Student: Which surface of the target does this binder cover?

Tutor: It lies across helices and neighbouring strands of ribosome-binding factor A from Spirochaetota, a mix of charged and nonpolar patches. All structures and outcomes here are computed, not measured in experiments.

Student: The target sequence is: MNSSLRRQRLNRLICIEISKLLQKDLKDPRFDGEFITITRAEIKDDQKNADVFFTVLDHKKKKKIAEAFNSASAFIMRRLADVIKIRYIPVLHFFYDHDLKEADRIVDIINKEAKG

The starting 94-residue minibinder is: SLEELAKVAAKEVIEKLRKATPEEREEILELARRGVVMPLPGAKLILQHLADQLAEEGMDEEEAERREEEAFEMVVEAAKEFLQAVRREHRKLQ

Predicted complex (target, then binder):
């Protein structure tokens, strides 16, 4: 398995495990009642930092949810260390996913086929 | 099936549209669109992860990738069915 594929799989595993924690173990009340999706993760080239991106249905809550994730970062890192077998768990930074390109691509596919 | 689930979900949104004022309908439509589109990147990640697991268990990597792509296309098709049904009913109400 080449290093690019290994990194991609690791990025996906980070997203999946954080999603599981969000459903059951993250206790910050700012998450309560919110529909939140983890969309992607990027381990940086230094392998010491990773960016984790999310969306939330109520877009007015994006700053509040980002603050909640970032305040839980150390807890999340400890839980990832139990599951992911790498030498160092990167420091996690959480951002609202402003990536309109991917959302636009999906919407374009749906709109193009919905003209029928 | 995904098609059946999409139709059931569309019926629930249509009931809300029928009870809403014309002004409220725009917000309902936007929330319905976002509620279906927003989870799609997460669904892709889950399907890719499942494909990774199948490959680790011995499935040919190209076959695992094809299955992931096919499964995601089914998810997108269900989302399309939902939005088409909701848009058709909205047009009838205008």
């Amino acid at each position: 398995m080449n290093s690019s594929l290994r990194r991609q799989r690791l990025n996906r595993l980070i997203c999946i495990e954080i999603s599981k924690l969000l459903q059951k173990d993250l206790k910050d009340p700012r998450f309560d009642g919110e529909f939140i999706t983890i969309t992607r993760a990027e381990i940086k080239d230094d392998q010491k930092n990773a960016d984790v991106f999310f969306t939330v249905l109520d877009h007015k809550k994006k700053k509040k949810i980002a603050e909640a994730f970032n305040s839980a970062s150390a807890f999340i890192m400890r839980r990832l260390a139990d599951v992911i077998k790498i030498r160092y768990i990167p420091v996690l930074h959480f951002f609202y996913d402003h990536d309109l390109k991917e959302a636009d691509r999906i919407v374009d596919i749906i709109n193009k086929e919905a003209k029928g | 099936s995904l098609e059946e689930l999409a139709k059931v979900a569309a019926k629930e949104v249509i009931e809300k549209l029928r009870k809403a004022t014309p002004e409220e309908r725009e917000e309902i439509l936007e929330l319905a669109r976002r509620g279906v589109v927003m989870p799609l990147p997460g669904a892709k990640l889950i399907l890719q992860h499942l494909a990774d697991q199948l490959a680790e268990e011995g499935m040919d990597e190209e076959e695992a990738e094809r299955r992931e792509e096919e499964a995601f296309e089914m998810v997108v098709e269900a989302a399309k069915e939902f939005l088409q049904a909701v848009r058709r009913e909205h047009r009838k109400l205008q």

Is binding preserved, improved or reduced after changing the binder's aspartate 52 to isoleucine, alanine 55 to serine and lysine 80 to leucine?

Tutor: Greatly reduced, by prediction. Binder Asp52 originally forms salt bridges with target Arg9 and Arg12, and binder Lys80 with target Glu113. The mutant has no reliable placement, perhaps because those charge pairs disappear.

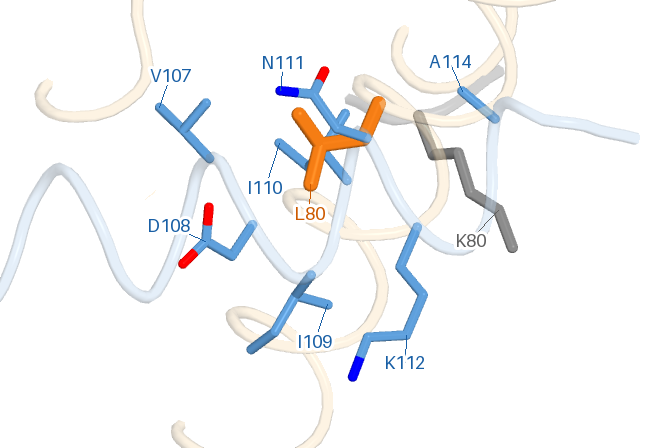
Lysine 80 (gray) to leucine (orange), overlaid on the earlier pose, near target Val107, Ile110 and Ala114 (blue). In every panel, a dashed line is a polar contact in that particular model; some don't hold up in repeat predictions, and the text doesn't count them.

Student: Does changing glycine 35 to methionine, glycine 42 to glutamine and arginine 87 to tyrosine damage the interface?

Tutor: No, predicted binding benefits, making this the current lead. Unlike the glycines, Met35 packs against target Leu57 and Gln42 hydrogen-bonds to target Ser19. Binder Arg34 also gains a bond to target His59. Together these may outweigh position 87's lost bond to target Asn111.

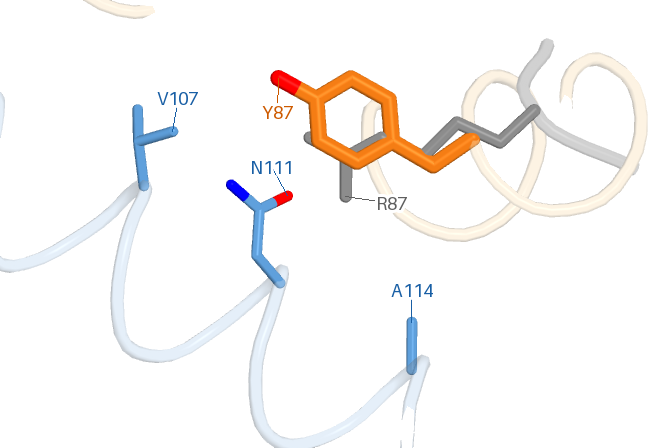
Arginine 87 to tyrosine, near target Asn111 and Ala114.

Student: Which way does affinity shift with leucine 40 to serine and lysine 80 to glutamate?

Tutor: Sharply downward, by prediction. The lead's Leu40 grazes target Ile106, and its Lys80 rests against target Ile110. Shorter polar replacements may suit these isoleucines poorly, but no dependable complex emerges.

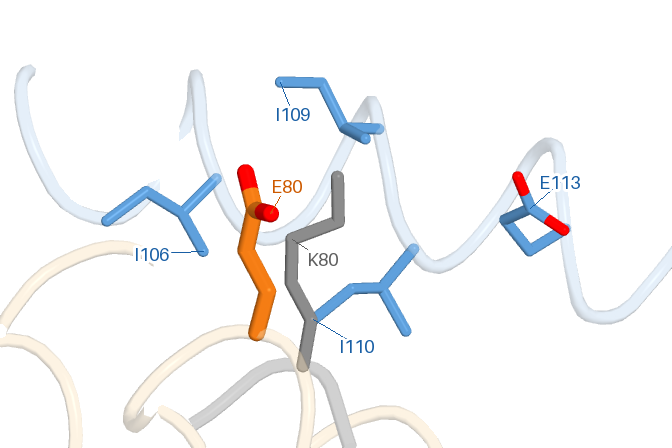
Lysine 80 to glutamate, near target Ile110 and Glu113.

Student: Does alanine 79 to aspartate with leucine 83 to tyrosine make a better binder than the current lead?

Tutor: No, a far poorer one is predicted, with uncertain placement. Binder Leu83 normally meets target Ile110, while binder Ala79 lacks steady contact. Added charge or bulk might disturb nearby packing.

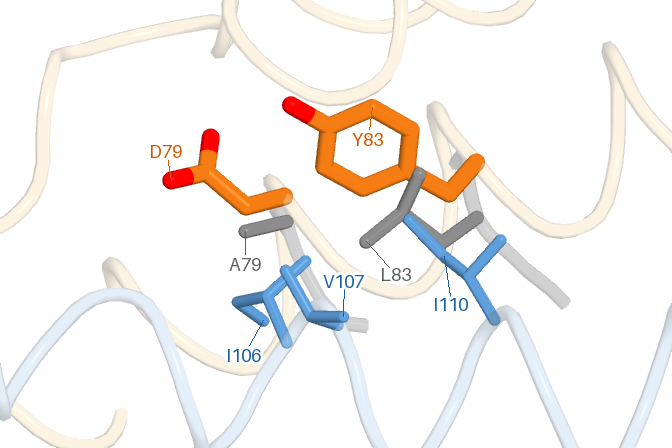
Alanine 79 to aspartate and leucine 83 to tyrosine, near target Ile106 and Ile110.

Student: Would arginine 34 to threonine with leucine 83 to tyrosine loosen the grip?

Tutor: Yes, the modelled grip loosens. Thr34 touches target Leu57 but loses arginine's hydrogen bonds to that residue's backbone and target His59. Tyr83 fits against target Ile110 and Ala114, suggesting that aspartate contributes to the previous mutant's larger drop.

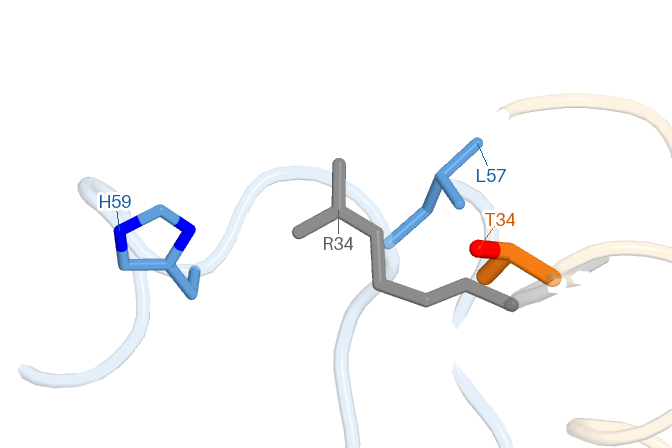
Arginine 34 to threonine, near target Leu57 and His59.

Student: Does methionine 38 to leucine with arginine 91 to tyrosine reduce binding?

Tutor: No, predicted binding holds, and the lead stays. Leu38 keeps target Thr55 and Leu57 while releasing Phe35 and Val56. Position 91 trades a hydrogen bond to target Ala114's backbone for packing against target Lys115.

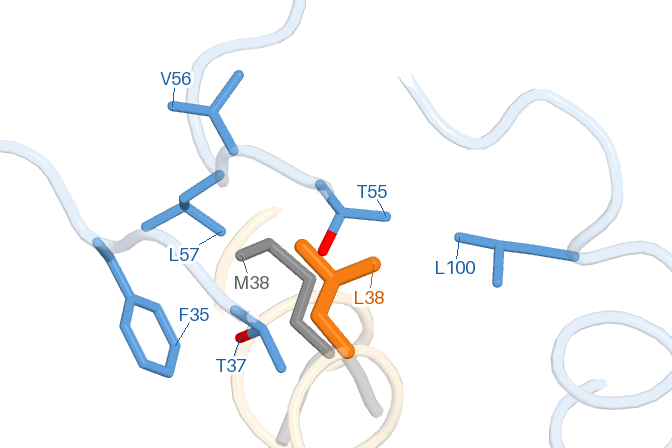
Methionine 38 to leucine, near target Phe35, Thr55 and Leu57.

Student: Is binding preserved, improved or reduced following glutamate 69 to glutamine and tyrosine 87 to leucine?

Tutor: Preserved, by prediction, and neither is kept. Position 69 has no stable target contact either way, and the lead's Tyr87 only brushes target Asn111, so apparently little is lost.

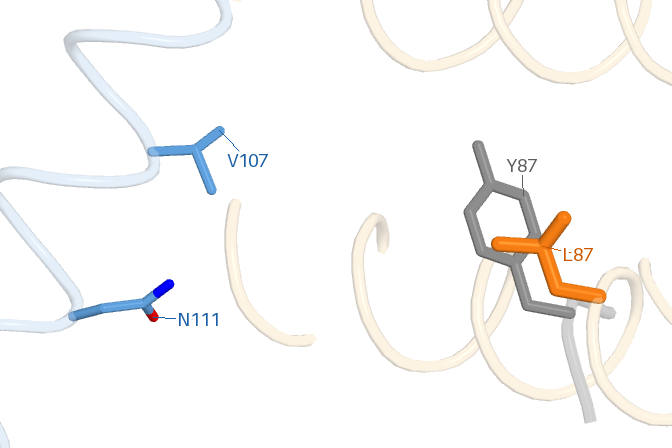
Tyrosine 87 to leucine, near target Val107 and Asn111.

Student: Does changing valine 37 to leucine, aspartate 52 to tryptophan and glutamate 61 to lysine damage the interface?

Tutor: Yes, binding is expected to suffer. Position 37 shifts from target Ala103 to Val107. The likelier cost is losing both acids, which form salt bridges with target Arg9 and, for the aspartate, Arg12.

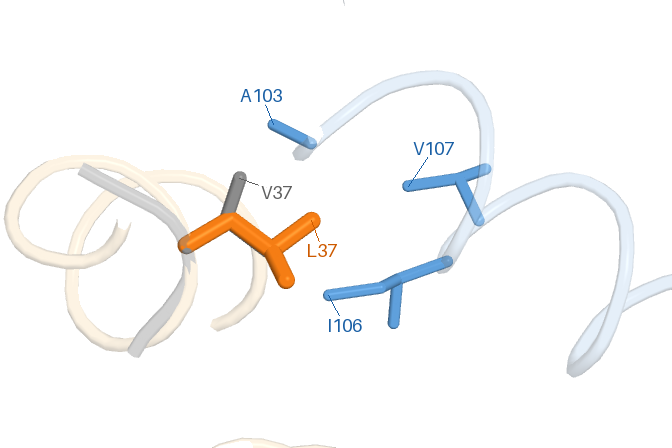
Valine 37 to leucine, near target Ala103 and Val107.

Student: Predict how affinity shifts with valine 37 to arginine and alanine 55 to glutamate.

Tutor: Upward; computed affinity rises, and this becomes the current lead. Where valine touches target Ala103, the longer Arg37 reaches target Leu100 and forms a salt bridge with target Asp104. Glu55 turns a glancing contact with target Arg9 into another bridge. Either charge match could help.

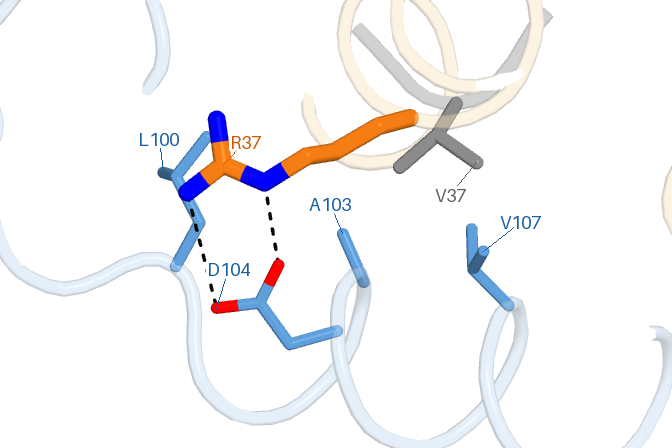
Valine 37 to arginine, near target Leu100 and Asp104.

Student: Does isoleucine 46 to methionine with valine 76 to asparagine make a better binder?

Tutor: No, a poorer one is predicted. Position 46 skims target Ile16 either way, but polar Asn76 loses valine's close packing against target Ile106, a plausible cost.

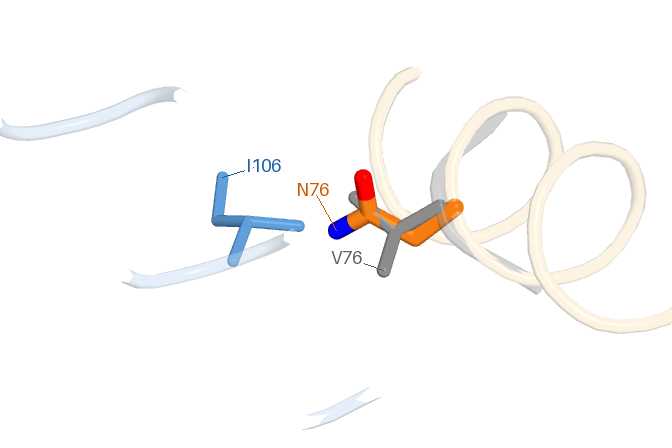
Valine 76 to asparagine, near target Ile106.

Student: Would glutamine 42 to glutamate, aspartate 52 to tyrosine and alanine 79 to tyrosine loosen the grip?

Tutor: Yes, the modelled grip loosens greatly. Glu42 retains the bond to target Ser19, and position 79 still hardly reaches target Ile110. Neutral Tyr52, however, forfeits the salt bridges to target Arg9 and Arg12, which probably matters. Binder Met38's backbone bond to target Thr37 also goes.

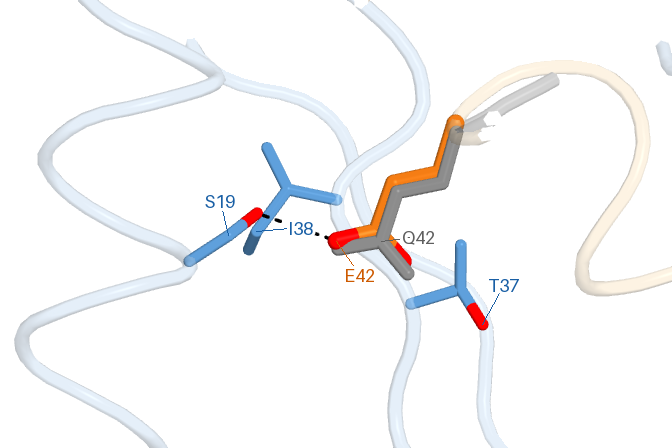
Glutamine 42 to glutamate, near target Ser19 and Thr37.

Student: Does valine 36 to isoleucine with tyrosine 87 to glutamate reduce binding?

Tutor: Yes, predicted binding falls. In the current lead, Tyr87 hydrogen-bonds to target Asn111 and lies against target Ala114, so it may now matter more than before. Neither replacement holds a steady target contact.

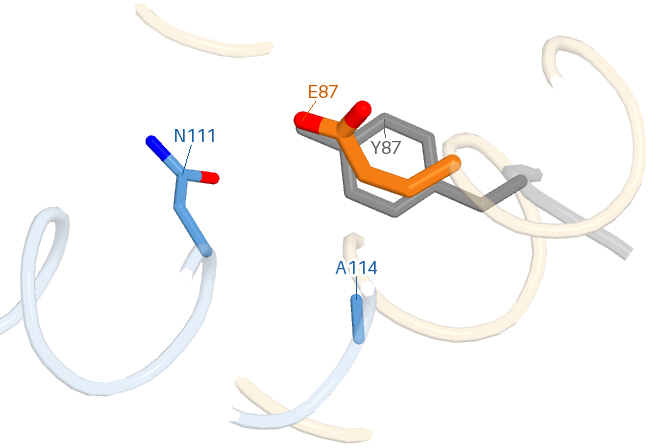
Tyrosine 87 to glutamate, near target Asn111 and Ala114.

Student: Is binding preserved, improved or reduced following leucine 45 to arginine, glutamate 55 to threonine and leucine 83 to alanine?

Tutor: Heavily reduced, by prediction, with no trustworthy placement. The lead's Leu45 nestles against target Arg12, Cys15 and Thr39, where arginine could meet repulsion. The other replacements remove an acid facing target Arg9 and shrink a side chain covering target Ile110.

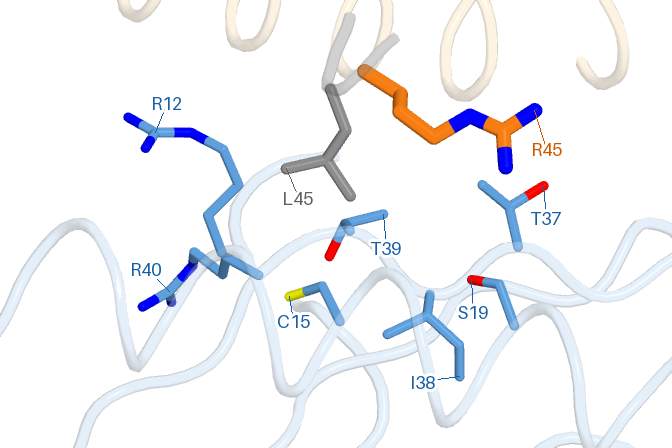
Leucine 45 to arginine, near target Arg12, Cys15 and Thr39.

Student: Does proline 41 to glutamine with aspartate 52 to glutamate damage the interface?

Tutor: Yes, predicted binding suffers badly. Yet Glu52 keeps aspartate's salt bridges, and Gln41 adds a hydrogen bond to target Thr39's backbone. Packing against target Ala103 and binder Glu55's bridge to target Arg9 are lost, but the contacts don't fully explain so large a drop.

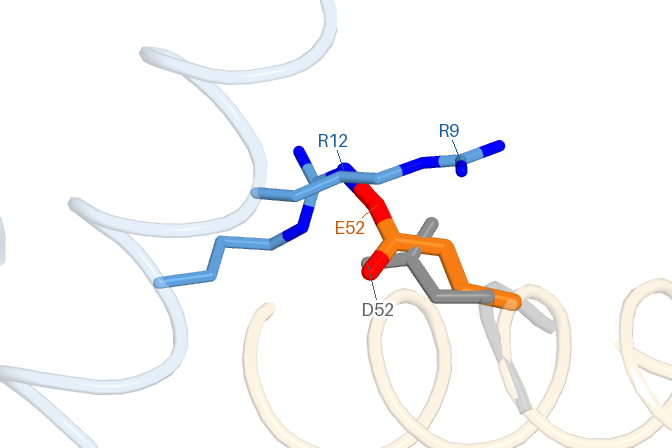
Aspartate 52 to glutamate, near target Arg9 and Arg12.

Student: Which way does affinity move with leucine 40 to histidine and glutamate 56 to lysine?

Tutor: Steeply downward, by prediction, leaving the complex uncertain. The lead's Leu40 sits against target Ala103 and Ile106, and its Glu56 pairs with target Arg9. A polar ring and a reversed charge probably suit those sites poorly.

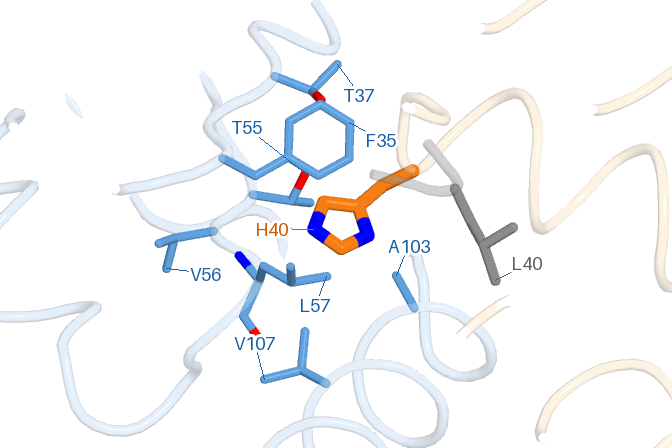
Leucine 40 to histidine, near target Ala103 and Val107.

Student: Does changing arginine 33 to leucine, tyrosine 87 to leucine and arginine 91 to valine give a better binder?

Tutor: No, a poorer one is expected. The arginines only graze the target, but Leu87 cannot make tyrosine's hydrogen bond to target Asn111, and binder Glu56 loses its bridge to target Arg9. An earlier mutant tolerates Leu87, so context or the accompanying replacements may be responsible.

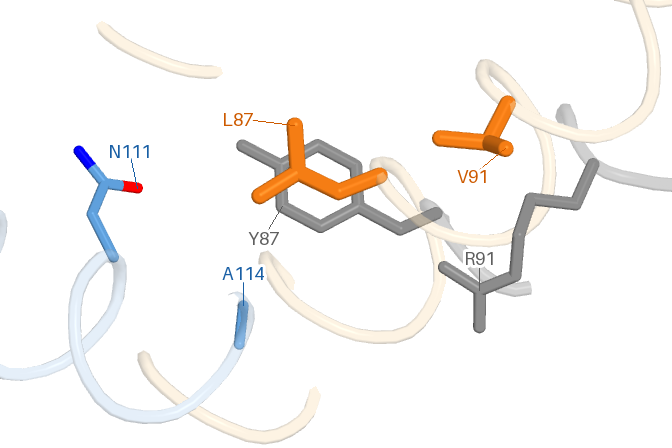
Tyrosine 87 to leucine and arginine 91 to valine, near target Asn111 and Ala114.

Student: Would arginine 34 to glutamine with methionine 38 to leucine loosen the grip?

Tutor: No, the modelled grip tightens, and both are kept. Gln34 still touches target Leu57, without arginine's hydrogen bond. Leu38 retains the backbone bond to target Thr37 and packing against target Thr55 and Leu57, but sheds other contacts. These changes don't explain the gain.

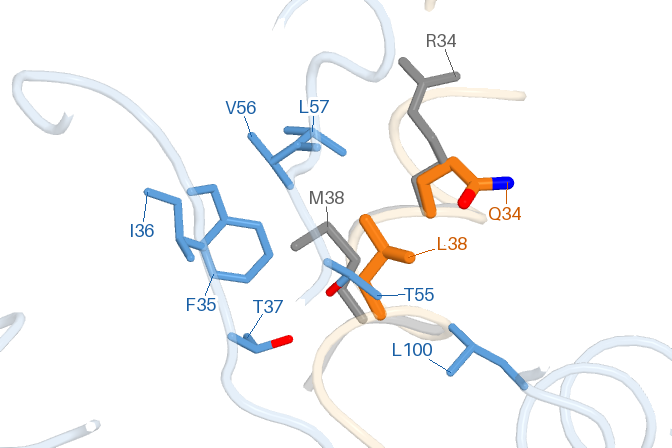
Arginine 34 to glutamine and methionine 38 to leucine, near target Thr37, Thr55 and Leu57.

Student: Which design is best overall?

Tutor: That one, predicted to bind far better than the start. It carries Gln34, Met35, Arg37, Leu38, Gln42, Glu55 and Tyr87: SLEELAKVAAKEVIEKLRKATPEEREEILELARQMVRLPLPQAKLILQHLADQLEEEGMDEEEAERREEEAFEMVVEAAKEFLQAVYREHRKLQ

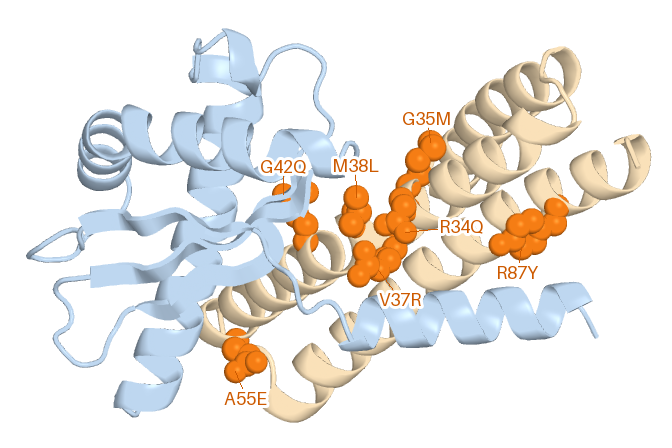
The final complex, with the target pale blue, the binder pale orange and side chains differing from the start as orange spheres.

Student: What does this target want from a binder?

Tutor: The replacements come in groups, so individual roles are inferred. On the binder's second helix, the predictions favor Asp52, Glu55 and Glu56 facing the target's Arg9 and Arg12 patch, arginine at 37 for target Asp104, and a hydrogen-bonding side chain at 42 for target Ser19. Nonpolar binder residues 38, 40, 41 and 45 supply the packing.

On the third helix, they favor nonpolar Val76 and Leu83 against target Ile106 and Ile110, lysine at 80 beside target Glu113, and tyrosine at 87 by target Asn111. They disfavor removing the acids that face the target's arginines, or putting polar or charged side chains into the nonpolar contacts.